# Mutating a nanobody against an isochorismatase-like protein

The target is an isochorismatase-like domain-containing protein from Actinomycetota, possibly just one domain of it: MTKTVNSSFYGEPDLDTWLRERGIDAVTVCGISTNHCCETTARMAGNLGYAVRFVLDATVAFDRRGPDGEVVPAETIRRVTAANLHDEFAAVVSTAEVLRPTASTLG

The starting binder is this nanobody (VHH): QVQLVESGGGSVQAGGSLRLSCAASGVTDRLFSMGWFRQAPGKQREFVAAIRLRNGNTYYADSVKGRFTITRDNAKNTMYLQMDSLKPEDTAVYYCNARVDEDRYYLYEYWGQGTQVTVSS

Here is the predicted structure of the unmutated complex.
Amino acid sequence: MTKTVNSSFYGEPDLDTWLRERGIDAVTVCGISTNHCCETTARMAGNLGYAVRFVLDATVAFDRRGPDGEVVPAETIRRVTAANLHDEFAAVVSTAEVLRPTASTLG
Amino acid sequence: QVQLVESGGGSVQAGGSLRLSCAASGVTDRLFSMGWFRQAPGKQREFVAAIRLRNGNTYYADSVKGRFTITRDNAKNTMYLQMDSLKPEDTAVYYCNARVDEDRYYLYEYWGQGTQVTVSS
Repeated sequence: MTKTVNSSFYGEPDLDTWLRERGIDAVTVCGISTNHCCETTARMAGNLGYAVRFVLDATVAFDRRGPDGEVVPAETIRRVTAANLHDEFAAVVSTAEVLRPTASTLG
Repeated sequence: QVQLVESGGGSVQAGGSLRLSCAASGVTDRLFSMGWFRQAPGKQREFVAAIRLRNGNTYYADSVKGRFTITRDNAKNTMYLQMDSLKPEDTAVYYCNARVDEDRYYLYEYWGQGTQVTVSS
């Protein structure tokens, strides 16, 4: 059986069911590519009711040619993806923010 | 900060029913989800059921699906777990759990003191 989808939530096994049966409420998204699989995963997880962290600097984007023939740089794609996701589907964060000790840990 | 108080535990014969309650108080405006976990002696704490407050969706561990029902009284900020068709393996201390979205990085967890459920064969 072959499937051509841009989301880990459509893959096998059924990830949403697996996570819910274990009481998991939060997901952290990283990987390749920022604006395809990662963005799709973040949007789907957000709609399914998870708390989503999108670790922007732990994703990779590539230059892409638009329908007007103009090349959009990877850095622009990452910025736009971040703006579209932030506070709507996910908290857009950096690796430094995710790894930062809490105030109680630092005291 | 959120405080959780459970009630409704007790002893029952196999096949019987119990209803647990959990009242949440304190700073509850960023409450993300509420749920139940349980721990039998010598075992790890395991998930039982949860409700996502934003949309009301409910989730259950596979071992309790069809037997347990989680509900919430929005007016009283109280969550209930109706436990039907109880089995001896459901014997455990049941803990109310709340998850709160206090910052953009983590869900913070709060726990009740636990209430004993004992199911006799």

The site centers on two target loops, Gly23 to Asp25 and Gly49 to Tyr50, and the strand bearing Ala51 and Arg53. Helices present the target's Arg20 and Glu21 on one flank and Glu97 on the other. The nanobody covers the middle with CDR1, meets the Arg20 flank with CDR2 and its framework, and extends CDR3 toward Glu97.

Every structure and outcome here comes from a prediction, and no binding has been measured. Numbering runs sequentially along each chain, without an antibody scheme. Each variant is built on the best design so far, called the incumbent.

## The loops around target Asp25 and Ala51

Ser33→His changes a CDR1 residue that hydrogen-bonds to target Asp25. Computed binding goes down, and the variant has no reliable placement on the target. Possibly an imidazole ring is too bulky for a spot that suits a small hydroxyl.

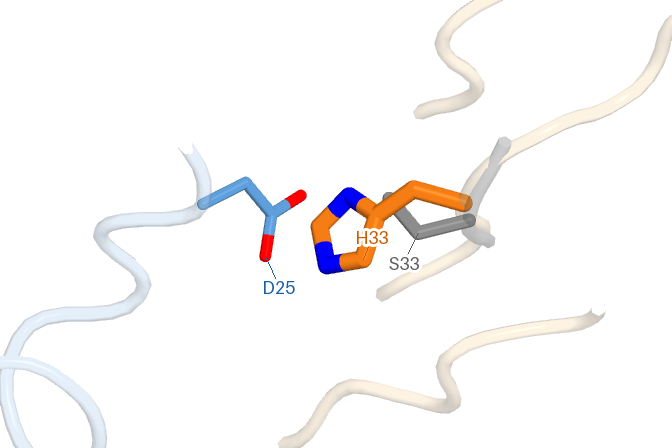
Ser33→His is overlaid on the earlier pose beside target Asp25, with the old side chain gray, the new one orange and the target blue. The close-ups each come from a single predicted structure, whose polar contacts are dashed; a bond that most other predictions lack is treated as absent in the text.

Phe32→Tyr comes paired with Arg99→Lys. Binder Phe32 rests against target Asp25, Tyr50 and Ala51, while Arg99 in CDR3 forms a salt bridge with Asp25 and a hydrogen bond to the target's Gly23 backbone. The pair scores below the incumbent. Its contacts are uncertain: lysine may not reproduce arginine's spread of hydrogen bonds, or the added hydroxyl may fit poorly.

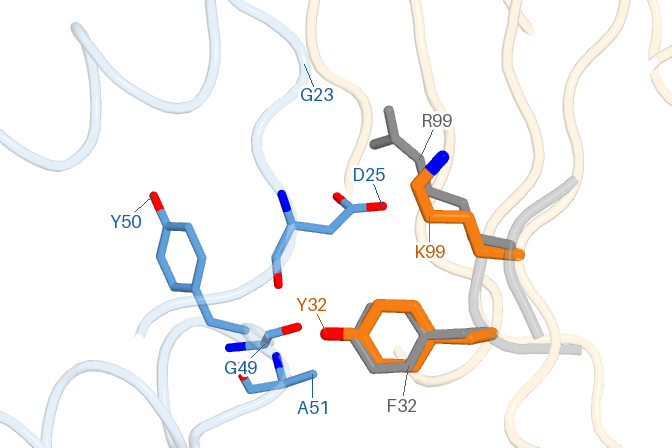
Phe32→Tyr and Arg99→Lys are overlaid on the earlier pose near target Gly23, Asp25, Tyr50 and Ala51.

Phe32→Lys with Tyr59→Asp replaces that same phenyl ring and a CDR2 tyrosine that lies against target Arg20 and hydrogen-bonds to it. This combination is computed to be unfavorable, with no dependable pose. Trading aromatic surfaces for charges could cost both packing and desolvation energy, though neither mutation is tested alone.

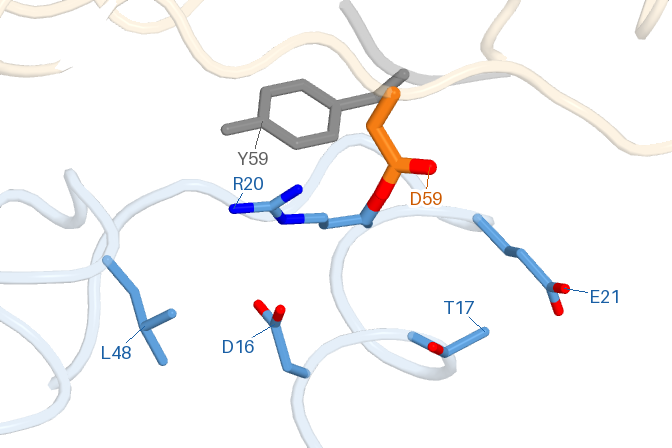
Tyr59→Asp is shown with target Arg20, Glu21 and Leu48.

Phe32→Met, again with Tyr59→Asp, puts an uncharged chain in place of the ring beside target Tyr50 and Ala51. Computed binding drops, and the binding mode is unresolved. Keeping position 32 hydrophobic is apparently not enough in this pairing.

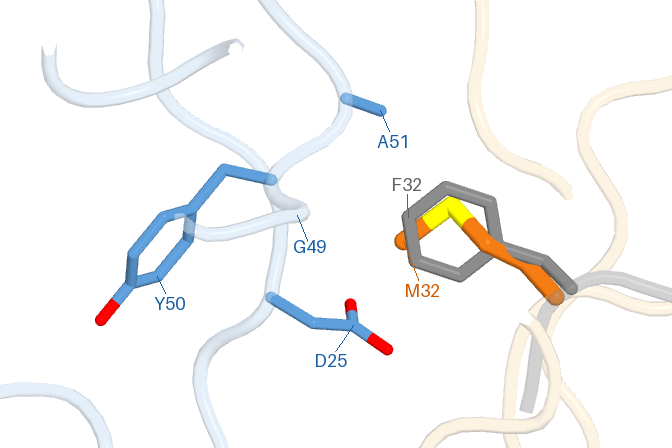
Phe32→Met is shown with target Asp25, Gly49, Tyr50 and Ala51.

Phe32→Trp, on its own, enlarges the ring that meets target Asp25, Tyr50 and Ala51. It is predicted to be harmful. No trustworthy contacts emerge, so crowding by the larger indole is only a guess.

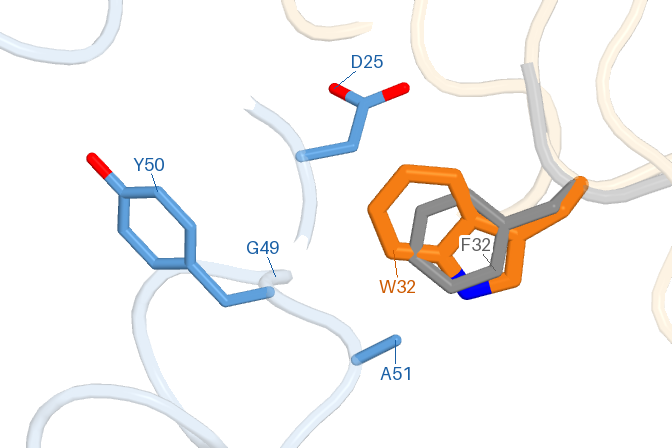
Phe32→Trp is overlaid on the earlier pose against target Asp25, Tyr50 and Ala51.

Leu107→Met alters the CDR3 residue that sits against target Ala51. The variant scores below the incumbent and cannot be placed with confidence. A flexible, unbranched chain may cover the alanine's methyl group less snugly than leucine does.

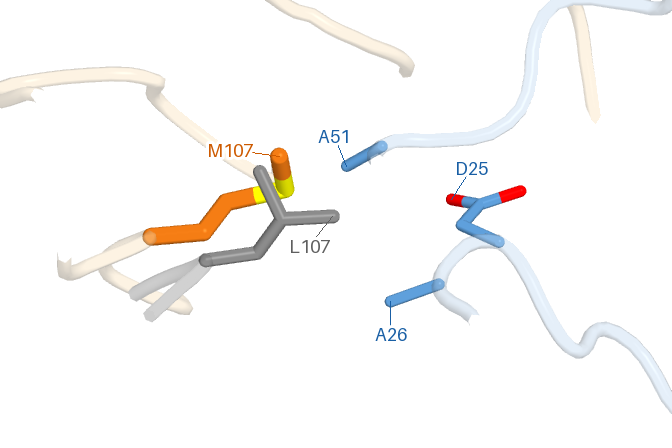
Leu107→Met is overlaid on the earlier pose near target Asp25, Ala26 and Ala51.

Phe32→Leu offers the target's Asp25, Tyr50 and Ala51 a smaller, aliphatic partner. Computed binding falls. The pose is uncertain, but taken with the tryptophan result, this suggests that shape matters here as well as hydrophobicity.

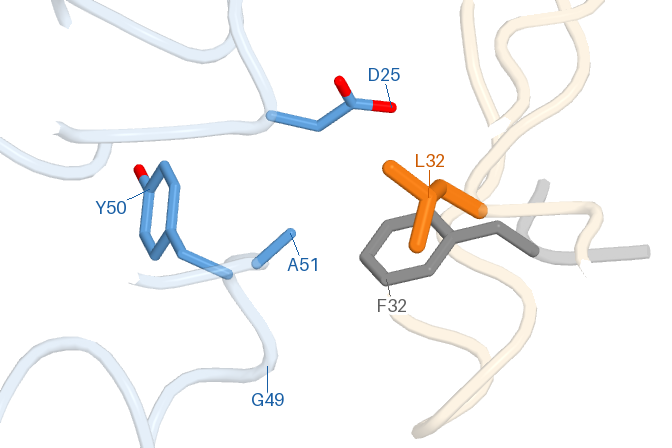
Phe32→Leu is shown with target Asp25, Tyr50 and Ala51.

Leu107→His exchanges the hydrocarbon touching target Ala51 for a polar ring. The mutation is computed to be unfavorable, leaving no clear pose. A methyl group offers histidine no hydrogen bond, and, like methionine, histidine may lack the shape this contact needs.

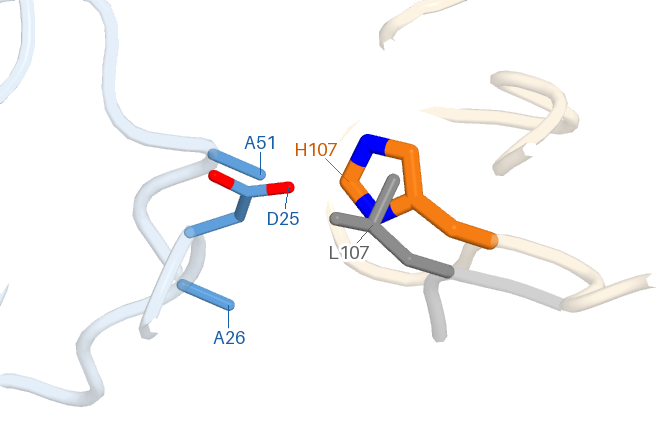
Leu107→His is overlaid on the earlier pose beside target Ala26 and Ala51.

Phe32→Asn substitutes a short amide for the ring lying against target Tyr50 and its neighbors. This scores below the incumbent, with the contacts again undetermined. Loss of the phenyl ring's close fit would account for all the single mutations tried here.

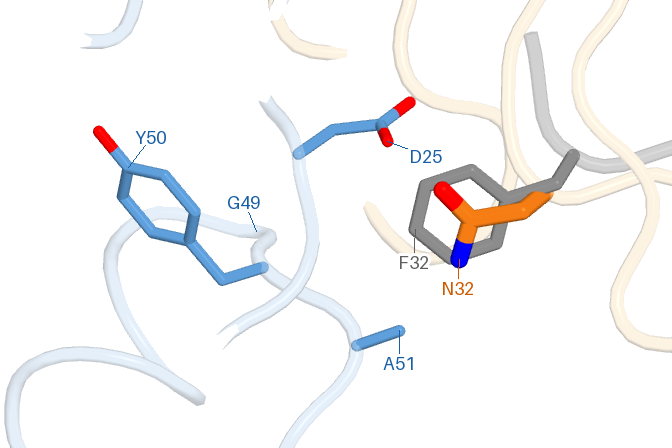
Phe32→Asn is shown with target Asp25, Gly49, Tyr50 and Ala51.

## Along CDR3

Arg104→Met removes a binder side chain that hydrogen-bonds to target His86. Computed binding goes down, and no reliable arrangement is found. Methionine keeps much of the length but lacks the charged, hydrogen-bonding tip, which may be the useful part.

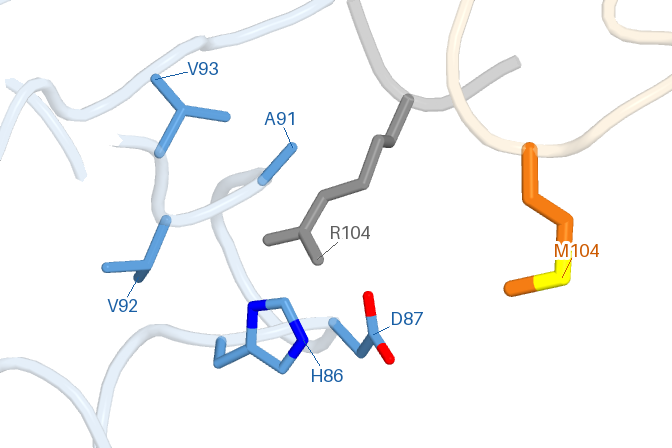
Arg104→Met is overlaid on the earlier pose near target His86, Asp87 and Val92.

Tyr106→Arg and Leu107→Val change neighbors in the binder: the tyrosine hydrogen-bonds to the backbone of target Val98, and the leucine covers target Ala51. Together they are predicted to be harmful. Valine may be too short, but there is no firm pose to check and either mutation could be responsible. That such varied mutations all unsettle the pose suggests a fragile starting interface.

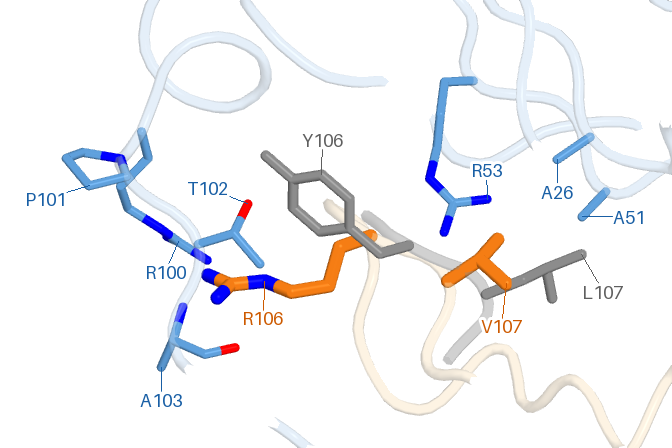
Tyr106→Arg and Leu107→Val are shown with target Ala51, Arg53, Arg100 and Thr102.

Glu102→Leu replaces a CDR3 acid that has no consistent contact with the target. Computed binding goes up, and this variant becomes the incumbent. The leucine makes no lasting contact either, but binder Arg52 in CDR2 gains a salt bridge with target Asp25 and hydrogen bonds to the backbones of target Ile24 and Leu48. The effect looks indirect, perhaps through loop conformation or the removal of a negative charge; the contacts do not reveal the route.

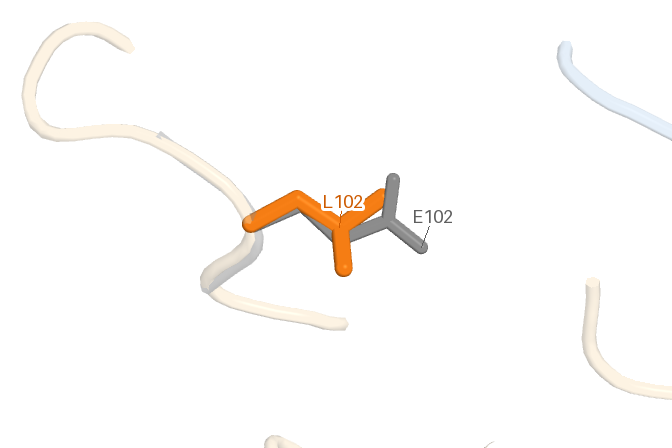
Glu102→Leu is shown with no target residue near enough to draw.

## The charges at target Arg20 and Asp25

Asn57→Asp, added on top of Leu102, puts a charge on a CDR2 residue that has no regular partner on the target. The variant scores above the incumbent and replaces it. Binder Asp57 forms a salt bridge with target Arg20, and binder Arg52 now also lies close to that arginine. The carboxylate probably helps by pairing directly, and it may ease repulsion between the neighboring positive charges.

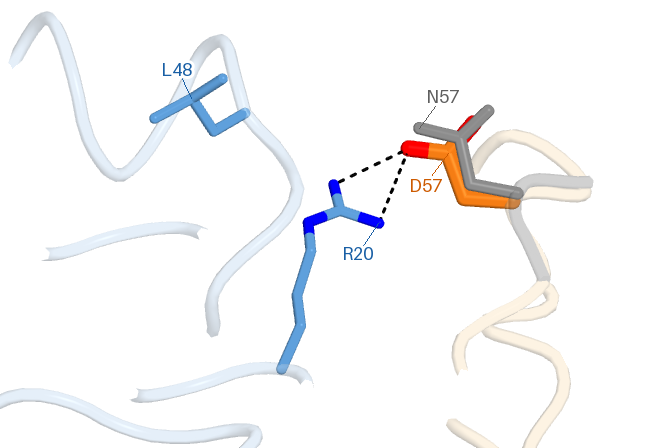
Asn57→Asp is shown with target Arg20 and Leu48.

Ser33→Thr and Arg99→Ser both alter partners of target Asp25. Binder Ser33 hydrogen-bonds to it, while Arg99 supplies a salt bridge and also contacts target Met1 and the Gly23 backbone. Computed binding falls sharply, and the pose becomes unreliable. Losing arginine's reach and charge is a plausible cause, although threonine's extra methyl group could contribute.

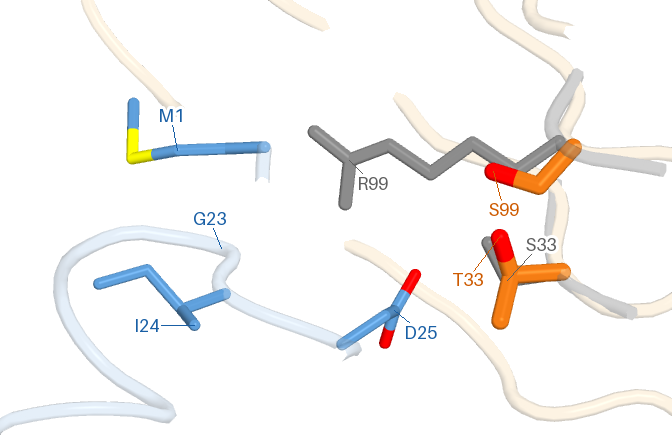
Ser33→Thr and Arg99→Ser are overlaid on the earlier pose near target Met1, Gly23 and Asp25.

## CDR3 and the target's C-terminal stretch

Asp103→Glu lengthens a binder residue with no stable target contact, and the accompanying Tyr106→Asn shrinks one that now leans on target Thr102. The pair is predicted to be helpful, and both join Leu102 and Asp57 in the incumbent.

The new side chains do little directly: Glu103 only grazes target Arg100, and Asn106 brushes target Arg53 and Thr102. Between them, however, binder Arg104 gains a salt bridge with target Glu97. Binder Tyr105 settles against target Ala51 and Val52, giving up its packing with Val93 and its hydrogen bonds to Arg53 and Glu97. The gain may come from this reseating of the loop, and it cannot be assigned to either mutation alone.

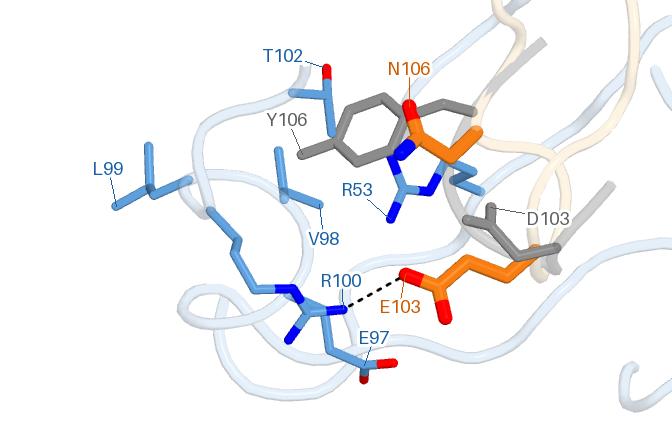
Asp103→Glu and Tyr106→Asn are shown with target Arg53, Glu97, Arg100 and Thr102.

## The CDR2 face

Arg52→Val is combined with Tyr108→Gln. Binder Arg52 pairs with target Asp25, hydrogen-bonds to the target backbone at Ile24, Leu48 and Gly49, and lies against Gly49 and Tyr50; Tyr108 in CDR3 touches target Ser104. The variant is computed to be unfavorable.

Binder Val52 only skims target Arg20 and Gly49, while Gln108 hydrogen-bonds to the backbone of target Ala103 and Tyr105 picks up target Ala91. Binder Asp57 loses its salt bridge, and Phe32 and Tyr59 lose touch with target Tyr50 and Gly23, respectively. Removing the arginine's polar network seems the likelier cause, though the mutations are not separated.

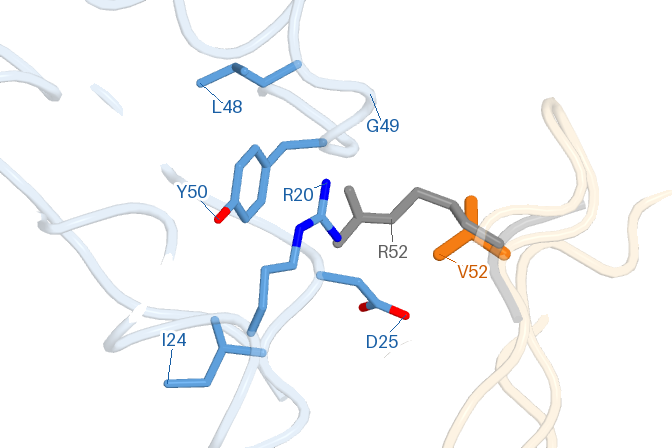
Arg52→Val is shown with target Arg20, Ile24, Asp25, Leu48 and Gly49.

Tyr59→Asn replaces a binder ring that now lies against target Arg20 and Gly23 and hydrogen-bonds to Asp25. It is predicted to be harmless, with about the same result, so the incumbent stays. Asn59 still contacts Arg20 and forms a hydrogen bond with it, which may offset what is lost. The earlier Tyr59→Asp variants also changed Phe32, so they do not establish a need for a ring at position 59.

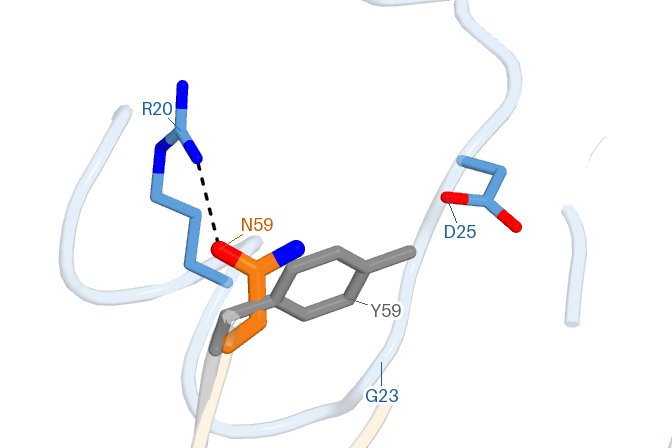
Tyr59→Asn is shown with target Arg20, Gly23 and Asp25.

Arg54→Lys changes a binder residue that rests on target Gly49 and hydrogen-bonds to the Tyr50 backbone. Computed binding is essentially unchanged, and the incumbent keeps its arginine. Lys54 holds no persistent contact, while binder Tyr105 gains one with target Ala91. Either the arginine's contacts contribute little or that gain compensates.

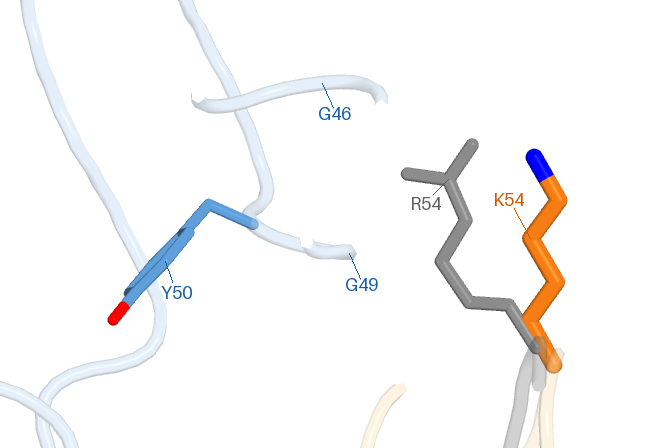
Arg54→Lys is shown with target Gly46, Gly49 and Tyr50.

## The whole interface

The best design carries Asn57→Asp, Glu102→Leu, Asp103→Glu and Tyr106→Asn. It scores far above the starting nanobody, although confidence in its predicted interface is only moderate.

Its sequence is: QVQLVESGGGSVQAGGSLRLSCAASGVTDRLFSMGWFRQAPGKQREFVAAIRLRNGDTYYADSVKGRFTITRDNAKNTMYLQMDSLKPEDTAVYYCNARVDLERYNLYEYWGQGTQVTVSS

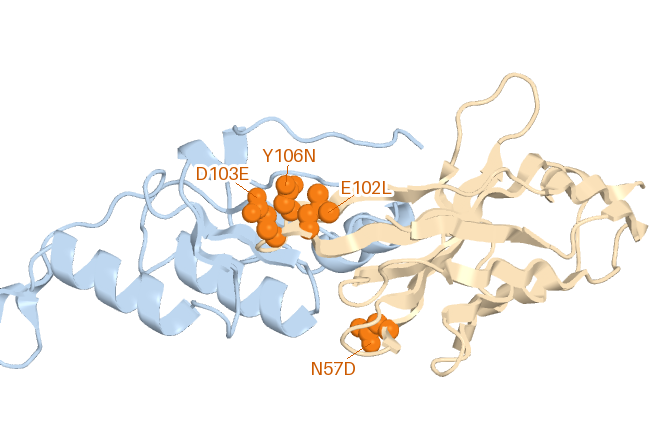
The final complex has the target in pale blue and the binder in pale orange, with side chains that differ from the start as orange spheres.

## What this target wants from a binder

The predictions favor surrounding target Asp25 with hydrogen-bond donors and positive charge: a small serine at binder position 33 and arginines at 52 and 99, which also reach the target's loop backbone. The evidence for both arginines comes from contacts and paired mutations. Over target Ala51, the preferred binder residues are phenylalanine at 32 and leucine at 107, with Tyr105 alongside.

On the flanks, the predictions favor complementary charges, with binder Asp57 facing target Arg20 and binder Arg104 facing target Glu97. They also favor Leu102 and the Glu103 and Asn106 pair in CDR3, which seem to work through other residues' contacts. Binder positions 54 and 59 tolerate lysine and asparagine, respectively.

The changes to avoid, by these predictions, are placing a bulky residue at binder position 33, stripping out the arginines that meet the target's acids, and reshaping Phe32 or Leu107, even conservatively. Computed binding improves where that core is kept and the residues around it change.